Fitting a nanobody to small, acid-soluble spore protein I

A surface that mixes hydrophobic side chains with charges of both signs poses a chemical problem: a binder must shield the former from water while accommodating the latter. The largely helical site considered here, on small, acid-soluble spore protein I from Paenibacillaceae, is such a surface. All structures and binding outcomes below are computed predictions, and none comes from an experiment.

The target sequence is: MQNFNLRQAIIMRVQDKSSEELTDIIDSSINSDEKTLPGLGVLFEMIWQNSEKREQNRMVQCLHNHLHPQS

The starting nanobody is: QVQLVESGGGMVQPGGSLRLSCAASGFTFSSSVMSWVRRAPGKGPEWVSTISGSGSSTDYADSVKGRFTISRDNAKNTLYLQMNSLKPEDTALYYCAKDKNPLAPTLAYWGQGTQVTVSS

The predicted pose of the binder on its target:
Amino acid sequence: MQNFNLRQAIIMRVQDKSSEELTDIIDSSINSDEKTLPGLGVLFEMIWQNSEKREQNRMVQCLHNHLHPQS
Amino acid sequence: QVQLVESGGGMVQPGGSLRLSCAASGFTFSSSVMSWVRRAPGKGPEWVSTISGSGSSTDYADSVKGRFTISRDNAKNTLYLQMNSLKPEDTALYYCAKDKNPLAPTLAYWGQGTQVTVSS
């Protein structure tokens, strides 16, 4: 596709969704077809860019603790 | 389940116009991004245009920009493609298509297509 942009493609697909609908989309994409992983990545990028430092730090702490469960 | 039925194809001379329709059922049409894709003889699929669920955003392949207009009527569960200034290279089987999951823009569902033939 000329002018294809994954960010714009995902935005087009989710921009009119409610919070409840976004939750359902995310939930249905977890442990699903790997073709959804780039889309989940775009959503995470948007969440990150629109979150305050405190929220960003909490997200990273959650990820780090998952990757290092012996603690 | 998901059903997409294209219609409105036909034979036209260069410079002519056609309006394609796609009747949709088996899913919440107003919540789904819809696309048109075409397949010319002996060629693979070519994306033509995409429209958001509300209809507020549209996008087009460079080859059709300015000549084709995608639209939708969510009350009628119908997608449209207005094709003007048609050229011989627009000859193709035209499909409407949708993704299975909004986060995987892969056009997983297609209709059977409607033939557009542009020739003298």
């Amino acid at each position: 596709m000329q002018n294809f942009n994954l960010r714009q493609a995902i935005i087009m697909r989710v921009q009119d969704k409610s919070s409840e609908e976004l939750t359902d989309i995310i939930d249905s994409s977890i442990n699903s077809d790997e073709k959804t992983l780039p889309g989940l990545g775009v959503l995470f990028e948007m969440i990150w860019q629109n979150s305050e430092k405190r929220e960003q730090n909490r997200m990273v702490q959650c990820l780090h603790n998952h990757l290092h469960p012996q603690s | 389940q998901v059903q997409l039925v294209e219609s409105g194809g036909g034979m036209v001379q260069p410079g002519g116009s056609l309006r394609l329709s796609c009747a949709a059922s088996g899913f919440t049409f107003s919540s789904s991004v819809m696309s048109w894709v075409r397949r010319a003889p002996g060629k693979g699929p070519e994306w033509v245009s995409t429209i958001s669920g509300s209809g507020s955003s549209t996008d087009y392949a460079d080859s059709v920009k300015g000549r084709f207009t995608i639209s939708r009527d969510n009350a009628k569960n119908t997608l449209y493609l207005q094709m003007n200034s048609l050229k011989p290279e627009d000859t193709a089987l035209y499909y409407c298509a949708k993704d299975k999951n909004p986060l995987a823009p892969t056009l997983a569902y297609w209709g059977q297509g409607t033939q557009v033939t542009v020739s003298s």

Residues are numbered sequentially along each chain, without an antibody numbering scheme, and belong to the binder unless identified as the target's. At the outset, CDR1 lies against target Met12, Arg13 and Lys17, and CDR2 hydrogen-bonds to target Gln15 and Asp16. CDR3 sets Leu103 among target Ile10, Ile25, Thr36, Gly39, Leu40 and Leu43. Each step modifies the best design so far, the current lead, and is judged against it. Substitutions come in pairs, so each outcome belongs to the pair.

Step 1 combines S31G in CDR1 with A104V in CDR3. Ser31 has a backbone hydrogen bond with target Lys17, and Ala104 rests against target Lys35 and Thr36. The predicted effect is positive, and both substitutions are kept. Gly31 and Val104 retain those partners, although Asn101 loses target Ser29 and Thr36, and Leu103 also leaves that threonine. Valine may cover its patch more fully, but the contacts do not clearly explain the gain.

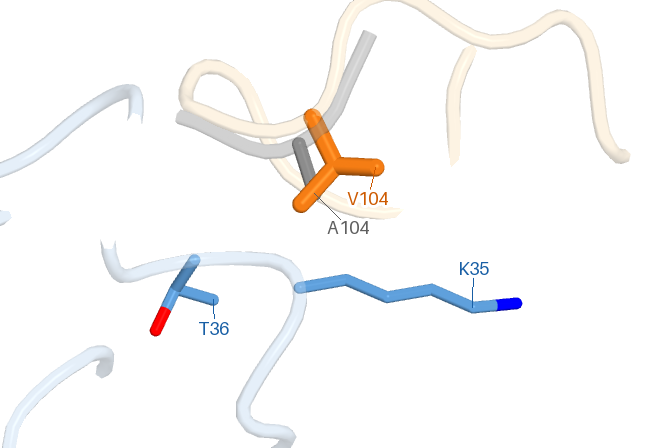
A104V beside target Lys35 and Thr36, with the old side chain gray, the new one orange and target residues blue. Here and below, any dashes link polar atoms that lie close in one sampled model; the discussion ignores those that don't recur across predictions.

Step 2 makes S56A in CDR2 and P102W in CDR3. Ser56 grazes target Gln15 and Asp16, while Pro102 lies against target Ile25. The pair is expected to reduce affinity greatly and is dropped. No reliable bound arrangement emerges, possibly because tryptophan is too bulky for the space proline occupies.

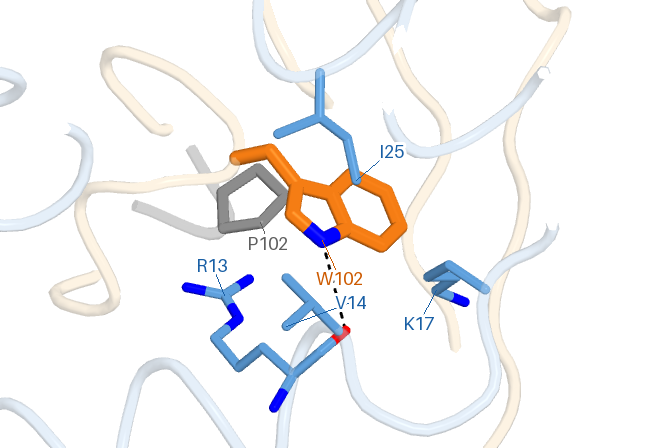
P102W with target Arg13, Val14, Lys17 and Ile25.

Step 3 introduces P102I and T106E, both in CDR3. Pro102 contacts target Ile25, whereas Thr106 has no persistent partner. Here the predicted effect is positive, making this the current lead. Ile102 reaches target Arg13 as well as Ile25, and Glu106 forms a salt bridge with target Lys35. Broader packing and charge pairing may both contribute.

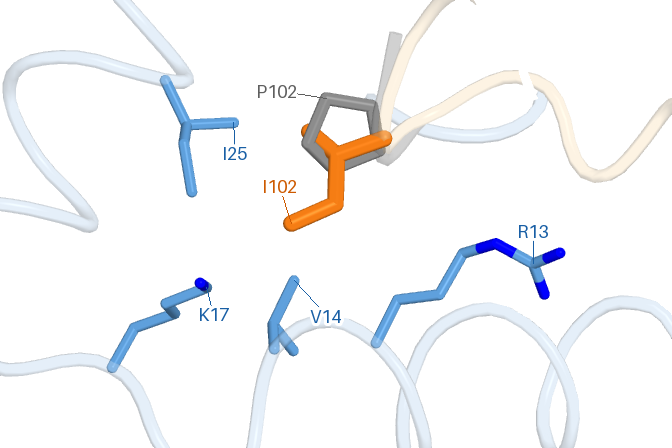
P102I with target Arg13, Val14, Lys17 and Ile25.

Step 4 pairs S52N in CDR2 with I102D. Ser52 skims target Met12, Gln15 and Asp16, and Ile102 sits against target Arg13 and Ile25. The predicted effect is negative, so the current lead stands. Asn52 gains packing with target Met12, but Asp102 makes only glancing contacts and no salt bridge with target Arg13. Position 102 appears to need nonpolar surface more than an opposing charge.

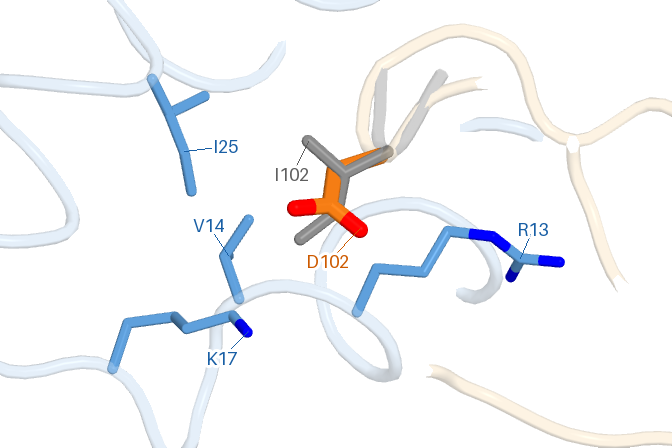
I102D with target Arg13, Val14, Lys17 and Ile25.

Step 5 brings V33Y in CDR1 together with S52Y. Val33 leans on target Met12 and Arg13, while Ser52 lightly contacts target Met12, Gln15 and Asp16. With a strongly negative predicted effect, the variant is discarded. It cannot be placed on the target with confidence, perhaps because aromatic rings crowd the approach to the helix.

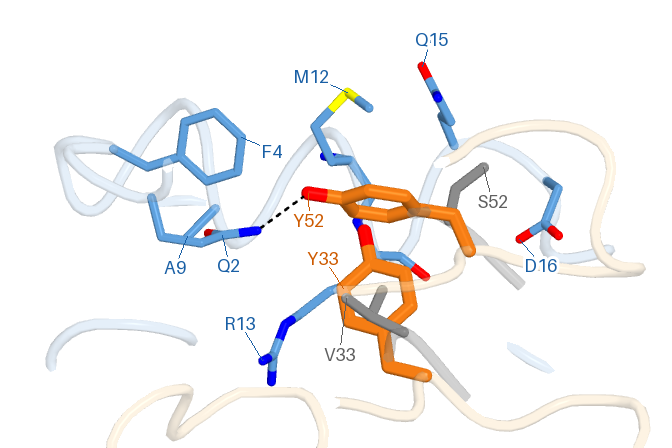
V33Y and S52Y with target residues including Met12, Arg13, Gln15 and Asp16.

In step 6, S52W replaces the same loosely engaged serine, and V104R replaces the valine lying against target Lys35 and Thr36. These substitutions are expected to reduce affinity sharply, and neither is kept. The binding geometry is again uncertain. Tryptophan may be too large, and arginine would probably bring positive charge toward target Lys35.

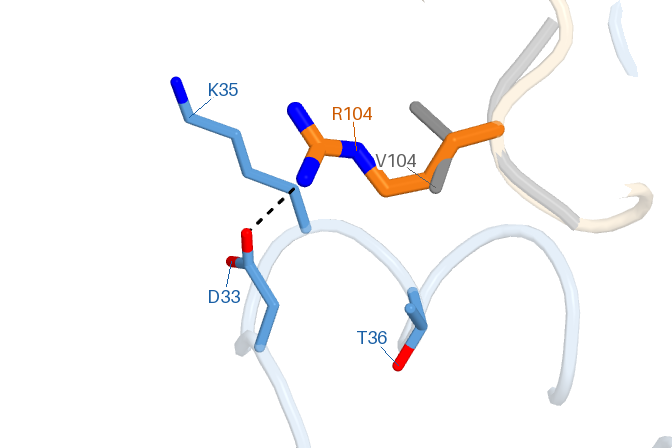
V104R with target Asp33, Lys35 and Thr36.

Step 7 alters CDR3 through D99P and P105I. Asp99 forms a salt bridge with target Arg13, and Pro105 contacts target Phe4, Leu6, Ala9 and Ile10. The pair is expected to enhance affinity and joins the current lead. Pro99 only brushes target Arg13, Ile105 keeps target Phe4 and Leu6, and Val33 loses target Met12. However, Ser57 now meets that methionine, and Asn101 regains target Ser29 and Thr36. A more favorable loop shape may outweigh the lost salt bridge.

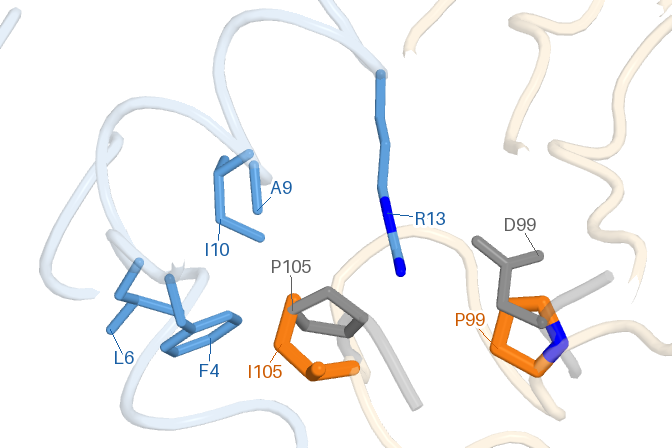
P105I and D99P with target Phe4, Leu6, Ala9, Ile10 and Arg13.

Step 8 makes S52E and S56Y. In the current lead, Ser52 hydrogen-bonds to target Asp16, which Ser56 scarcely reaches. The predicted effect is strongly negative, and the pair is rejected. Glu52 contacts target Met12 but sits close to the like charge of target Asp16, while Tyr56 remains peripheral. Ser54 loses its backbone hydrogen bond and packing with that aspartate, suggesting that repulsion displaces CDR2.

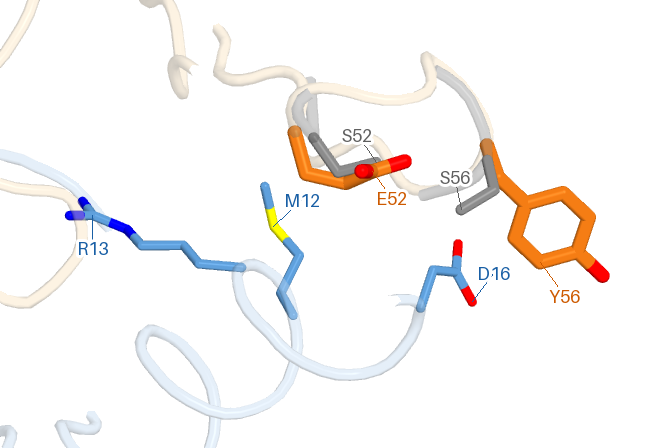
S52E and S56Y with target Met12, Arg13 and Asp16.

Step 9 consists of I102V and V104I. Ile102 covers target Arg13 and Ile25, Val104 covers target Lys35 and Thr36, and each now has a backbone hydrogen bond with target Arg13. The predicted effect is roughly neutral, leaving the current lead in place. These contacts all survive, and Ile104 also reaches target Asp33. Both positions seem to accept either of these similar side chains, which branch at the beta carbon.

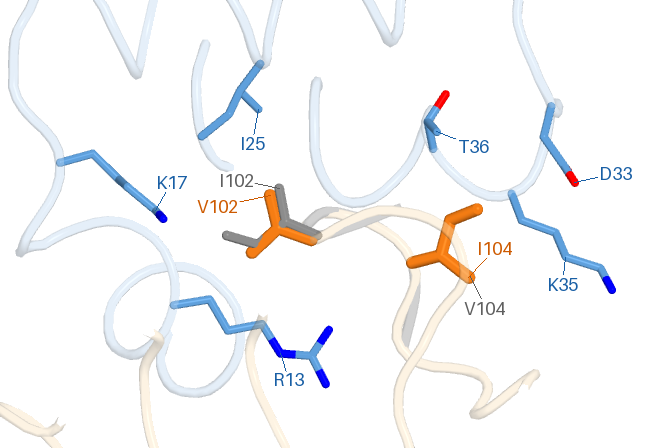
V104I and I102V with target Arg13, Lys17, Ile25, Asp33, Lys35 and Thr36.

Step 10 places S57F and D59Y in CDR2. Ser57 hydrogen-bonds to target Gln15 and rests on target Met12, which Asp59 just grazes. The substitutions are expected to reduce affinity substantially and are set aside. Phe57 lies against target Gln15 and Asp16, while Tyr59 takes over the serine's former contacts. Other contacts form nearby, but Asn101 loses target Ser29 and Thr36. Accommodating the rings may shift the binder at the expense of CDR3.

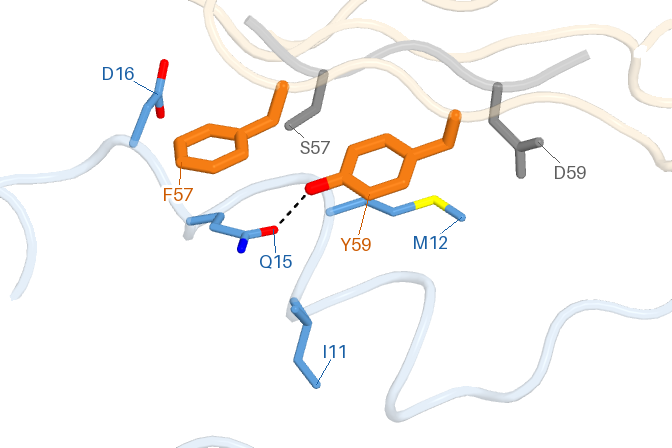
S57F and D59Y with target Ile11, Met12, Gln15 and Asp16.

Step 11 also changes CDR2, with T50Y and S52D. Thr50 sits against target Met12, and Ser52 hydrogen-bonds to target Asp16. A strongly negative predicted effect leaves the current lead unchanged. Tyr50 meets target Met1 instead, Asp52 lies near target Asp16, and Ser54 and Ser57 both lose contacts. Repulsion and poorer coverage of target Met12 probably outweigh a new salt bridge between Lys100 and target Asp33.

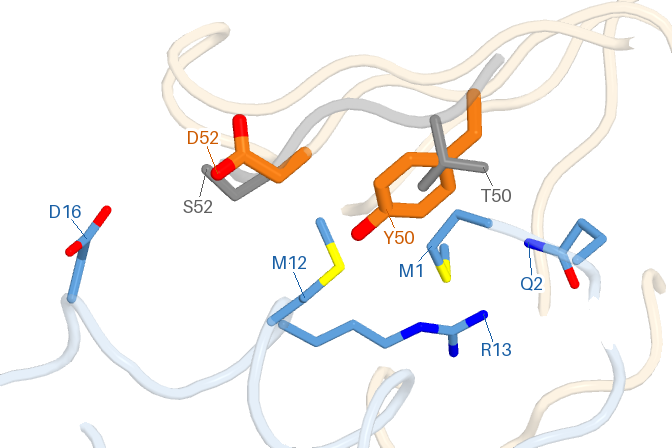
T50Y and S52D with target residues including Met1, Met12 and Asp16.

Step 12 joins S30Y in CDR1 to S54A in CDR2. Ser30 hardly contacts target Lys17, whereas Ser54 engages target Asp16 through packing and both backbone and side-chain hydrogen bonds. Predicted affinity is essentially unchanged, and the pair is not adopted. Tyr30 stays marginal, and Ala54 keeps the packing and backbone bond. A new hydrogen bond from Ser56 to target Asp16 may compensate for the missing hydroxyl.

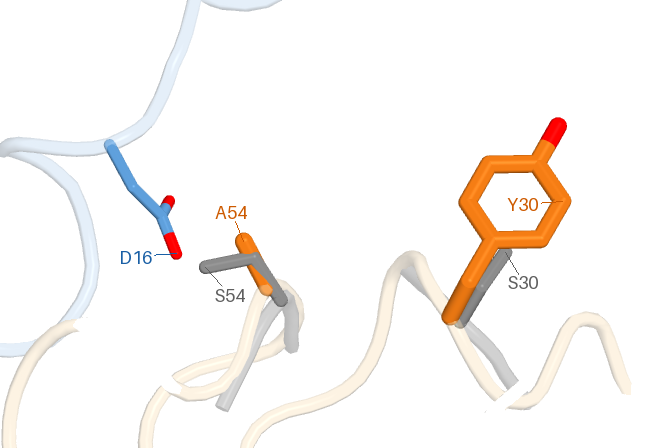
S54A and S30Y with target Asp16.

Step 13 makes T58I in CDR2 and I102Q. Thr58 is at the fringe of target Met12, while Ile102 lies against target Arg13 and Ile25. The pair is expected to reduce affinity and is dropped. Ile58 remains at the fringe. Gln102 retains target Ile25 and the backbone bond to target Arg13 but no longer packs against the arginine, a plausible source of the loss.

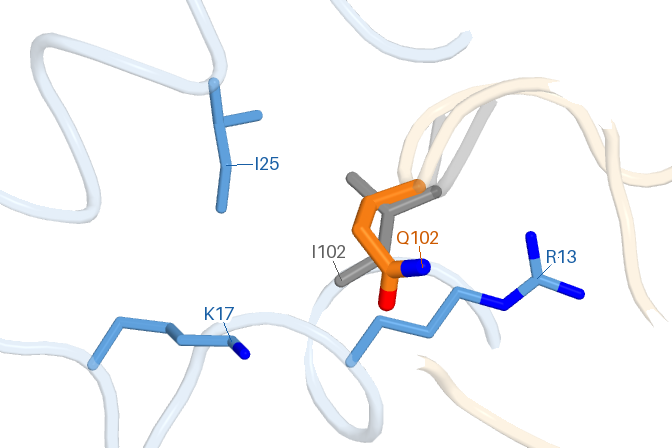
I102Q with target Arg13, Lys17 and Ile25.

Step 14 combines V33T with G53E in CDR2. Val33 contacts target Arg13, and Gly53 skims target Asp16. The predicted effect is strongly negative, so neither is carried forward. Thr33 meets target Met12 and Arg13, and Glu53 forms a salt bridge with target Lys17 but also approaches target Asp16. CDR3 gains some packing, while Asn101 loses its partners and Ser54 its packing. Repulsion from the aspartate may cost more than the bridge returns.

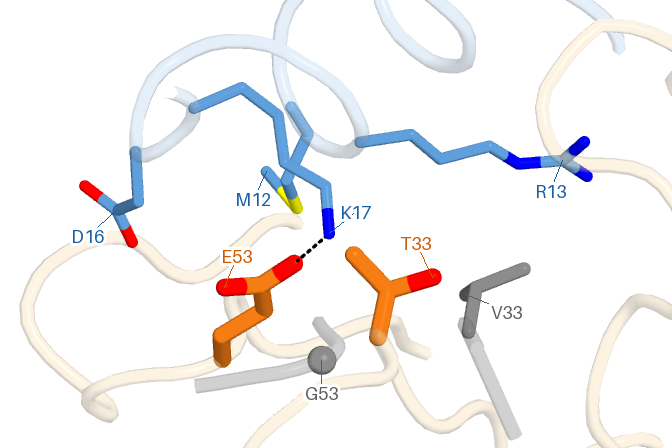
V33T and G53E with target Met12, Arg13, Asp16 and Lys17.

In step 15, S54G removes a side chain that contacts and hydrogen-bonds to target Asp16, and I102L replaces the isoleucine against target Arg13 and Ile25. The predicted effect is negative, and the current lead is retained. Backbone bonds persist at both positions, but Gly54 loses the other interactions, and Leu102 packs only against target Ile25. Since leucine and isoleucine are isomers, branching may matter, though the glycine could equally be responsible.

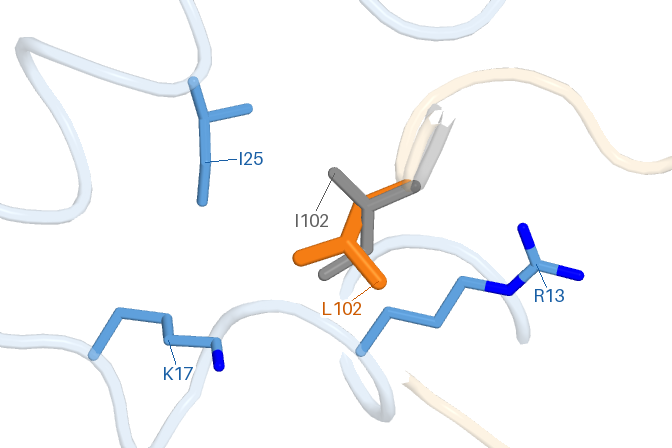
I102L with target Arg13, Lys17 and Ile25.

Step 16 introduces T50R and G53R. Thr50 rests on target Met12, and Gly53 lies at the edge of target Asp16. The pair is expected to reduce affinity greatly and is rejected. No dependable model of the complex results. The long cationic side chains may crowd the interface or be repelled by target Arg13 and Lys17.

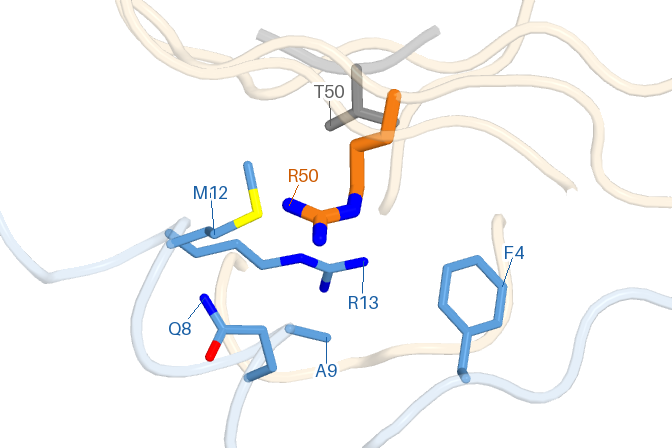
T50R with target Phe4, Gln8, Ala9, Met12 and Arg13.

The best design overall comes from step 7 and carries S31G, D99P, P102I, A104V, P105I and T106E. Their combined predicted effect is strongly positive relative to the start, although confidence in the modelled interface is moderate.

The final sequence is: QVQLVESGGGMVQPGGSLRLSCAASGFTFSGSVMSWVRRAPGKGPEWVSTISGSGSSTDYADSVKGRFTISRDNAKNTLYLQMNSLKPEDTALYYCAKPKNILVIELAYWGQGTQVTVSS

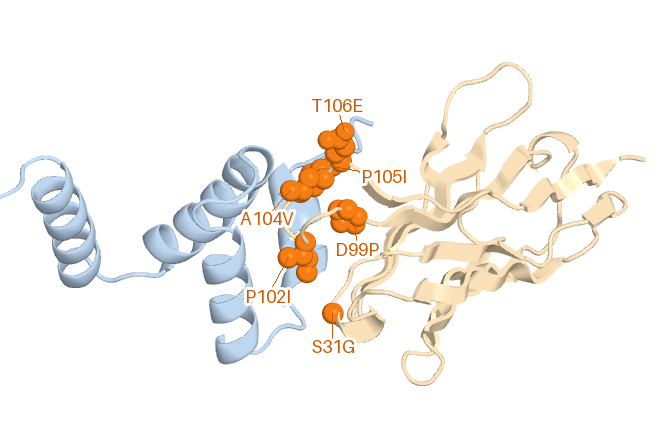
The whole final complex, with the target pale blue, the binder pale orange and side chains that differ from the start as orange spheres.

For this target, the predictions favor an aliphatic CDR3 segment flanked by polar contacts. Leu103 sits among target Ile10, Ile25, Gly39, Leu40 and Leu43, although its replacement is untested, and Ile105 covers target Phe4 and Leu6. Isoleucine or valine suits positions 102 and 104, whose backbones bond to target Arg13. Designs with tryptophan, aspartate, glutamine or leucine at 102, or arginine at 104, fare worse. On the flanks, Asn101 hydrogen-bonds to target Ser29 and Glu106 pairs with target Lys35, while the salt bridge from position 99 appears dispensable.

Along target Met12, Arg13, Gln15 and Asp16, the predictions favor small, uncharged binder residues: Val33 and Thr50 for packing, serines at 52 and 57 for hydrogen bonding, glycine at 53, and serine or alanine at 54. With the caution that no substitution is tested alone, they argue against bulky side chains at 33, 50, 52, 53 and 57, and against acidic ones at 52 or 53, beside target Asp16.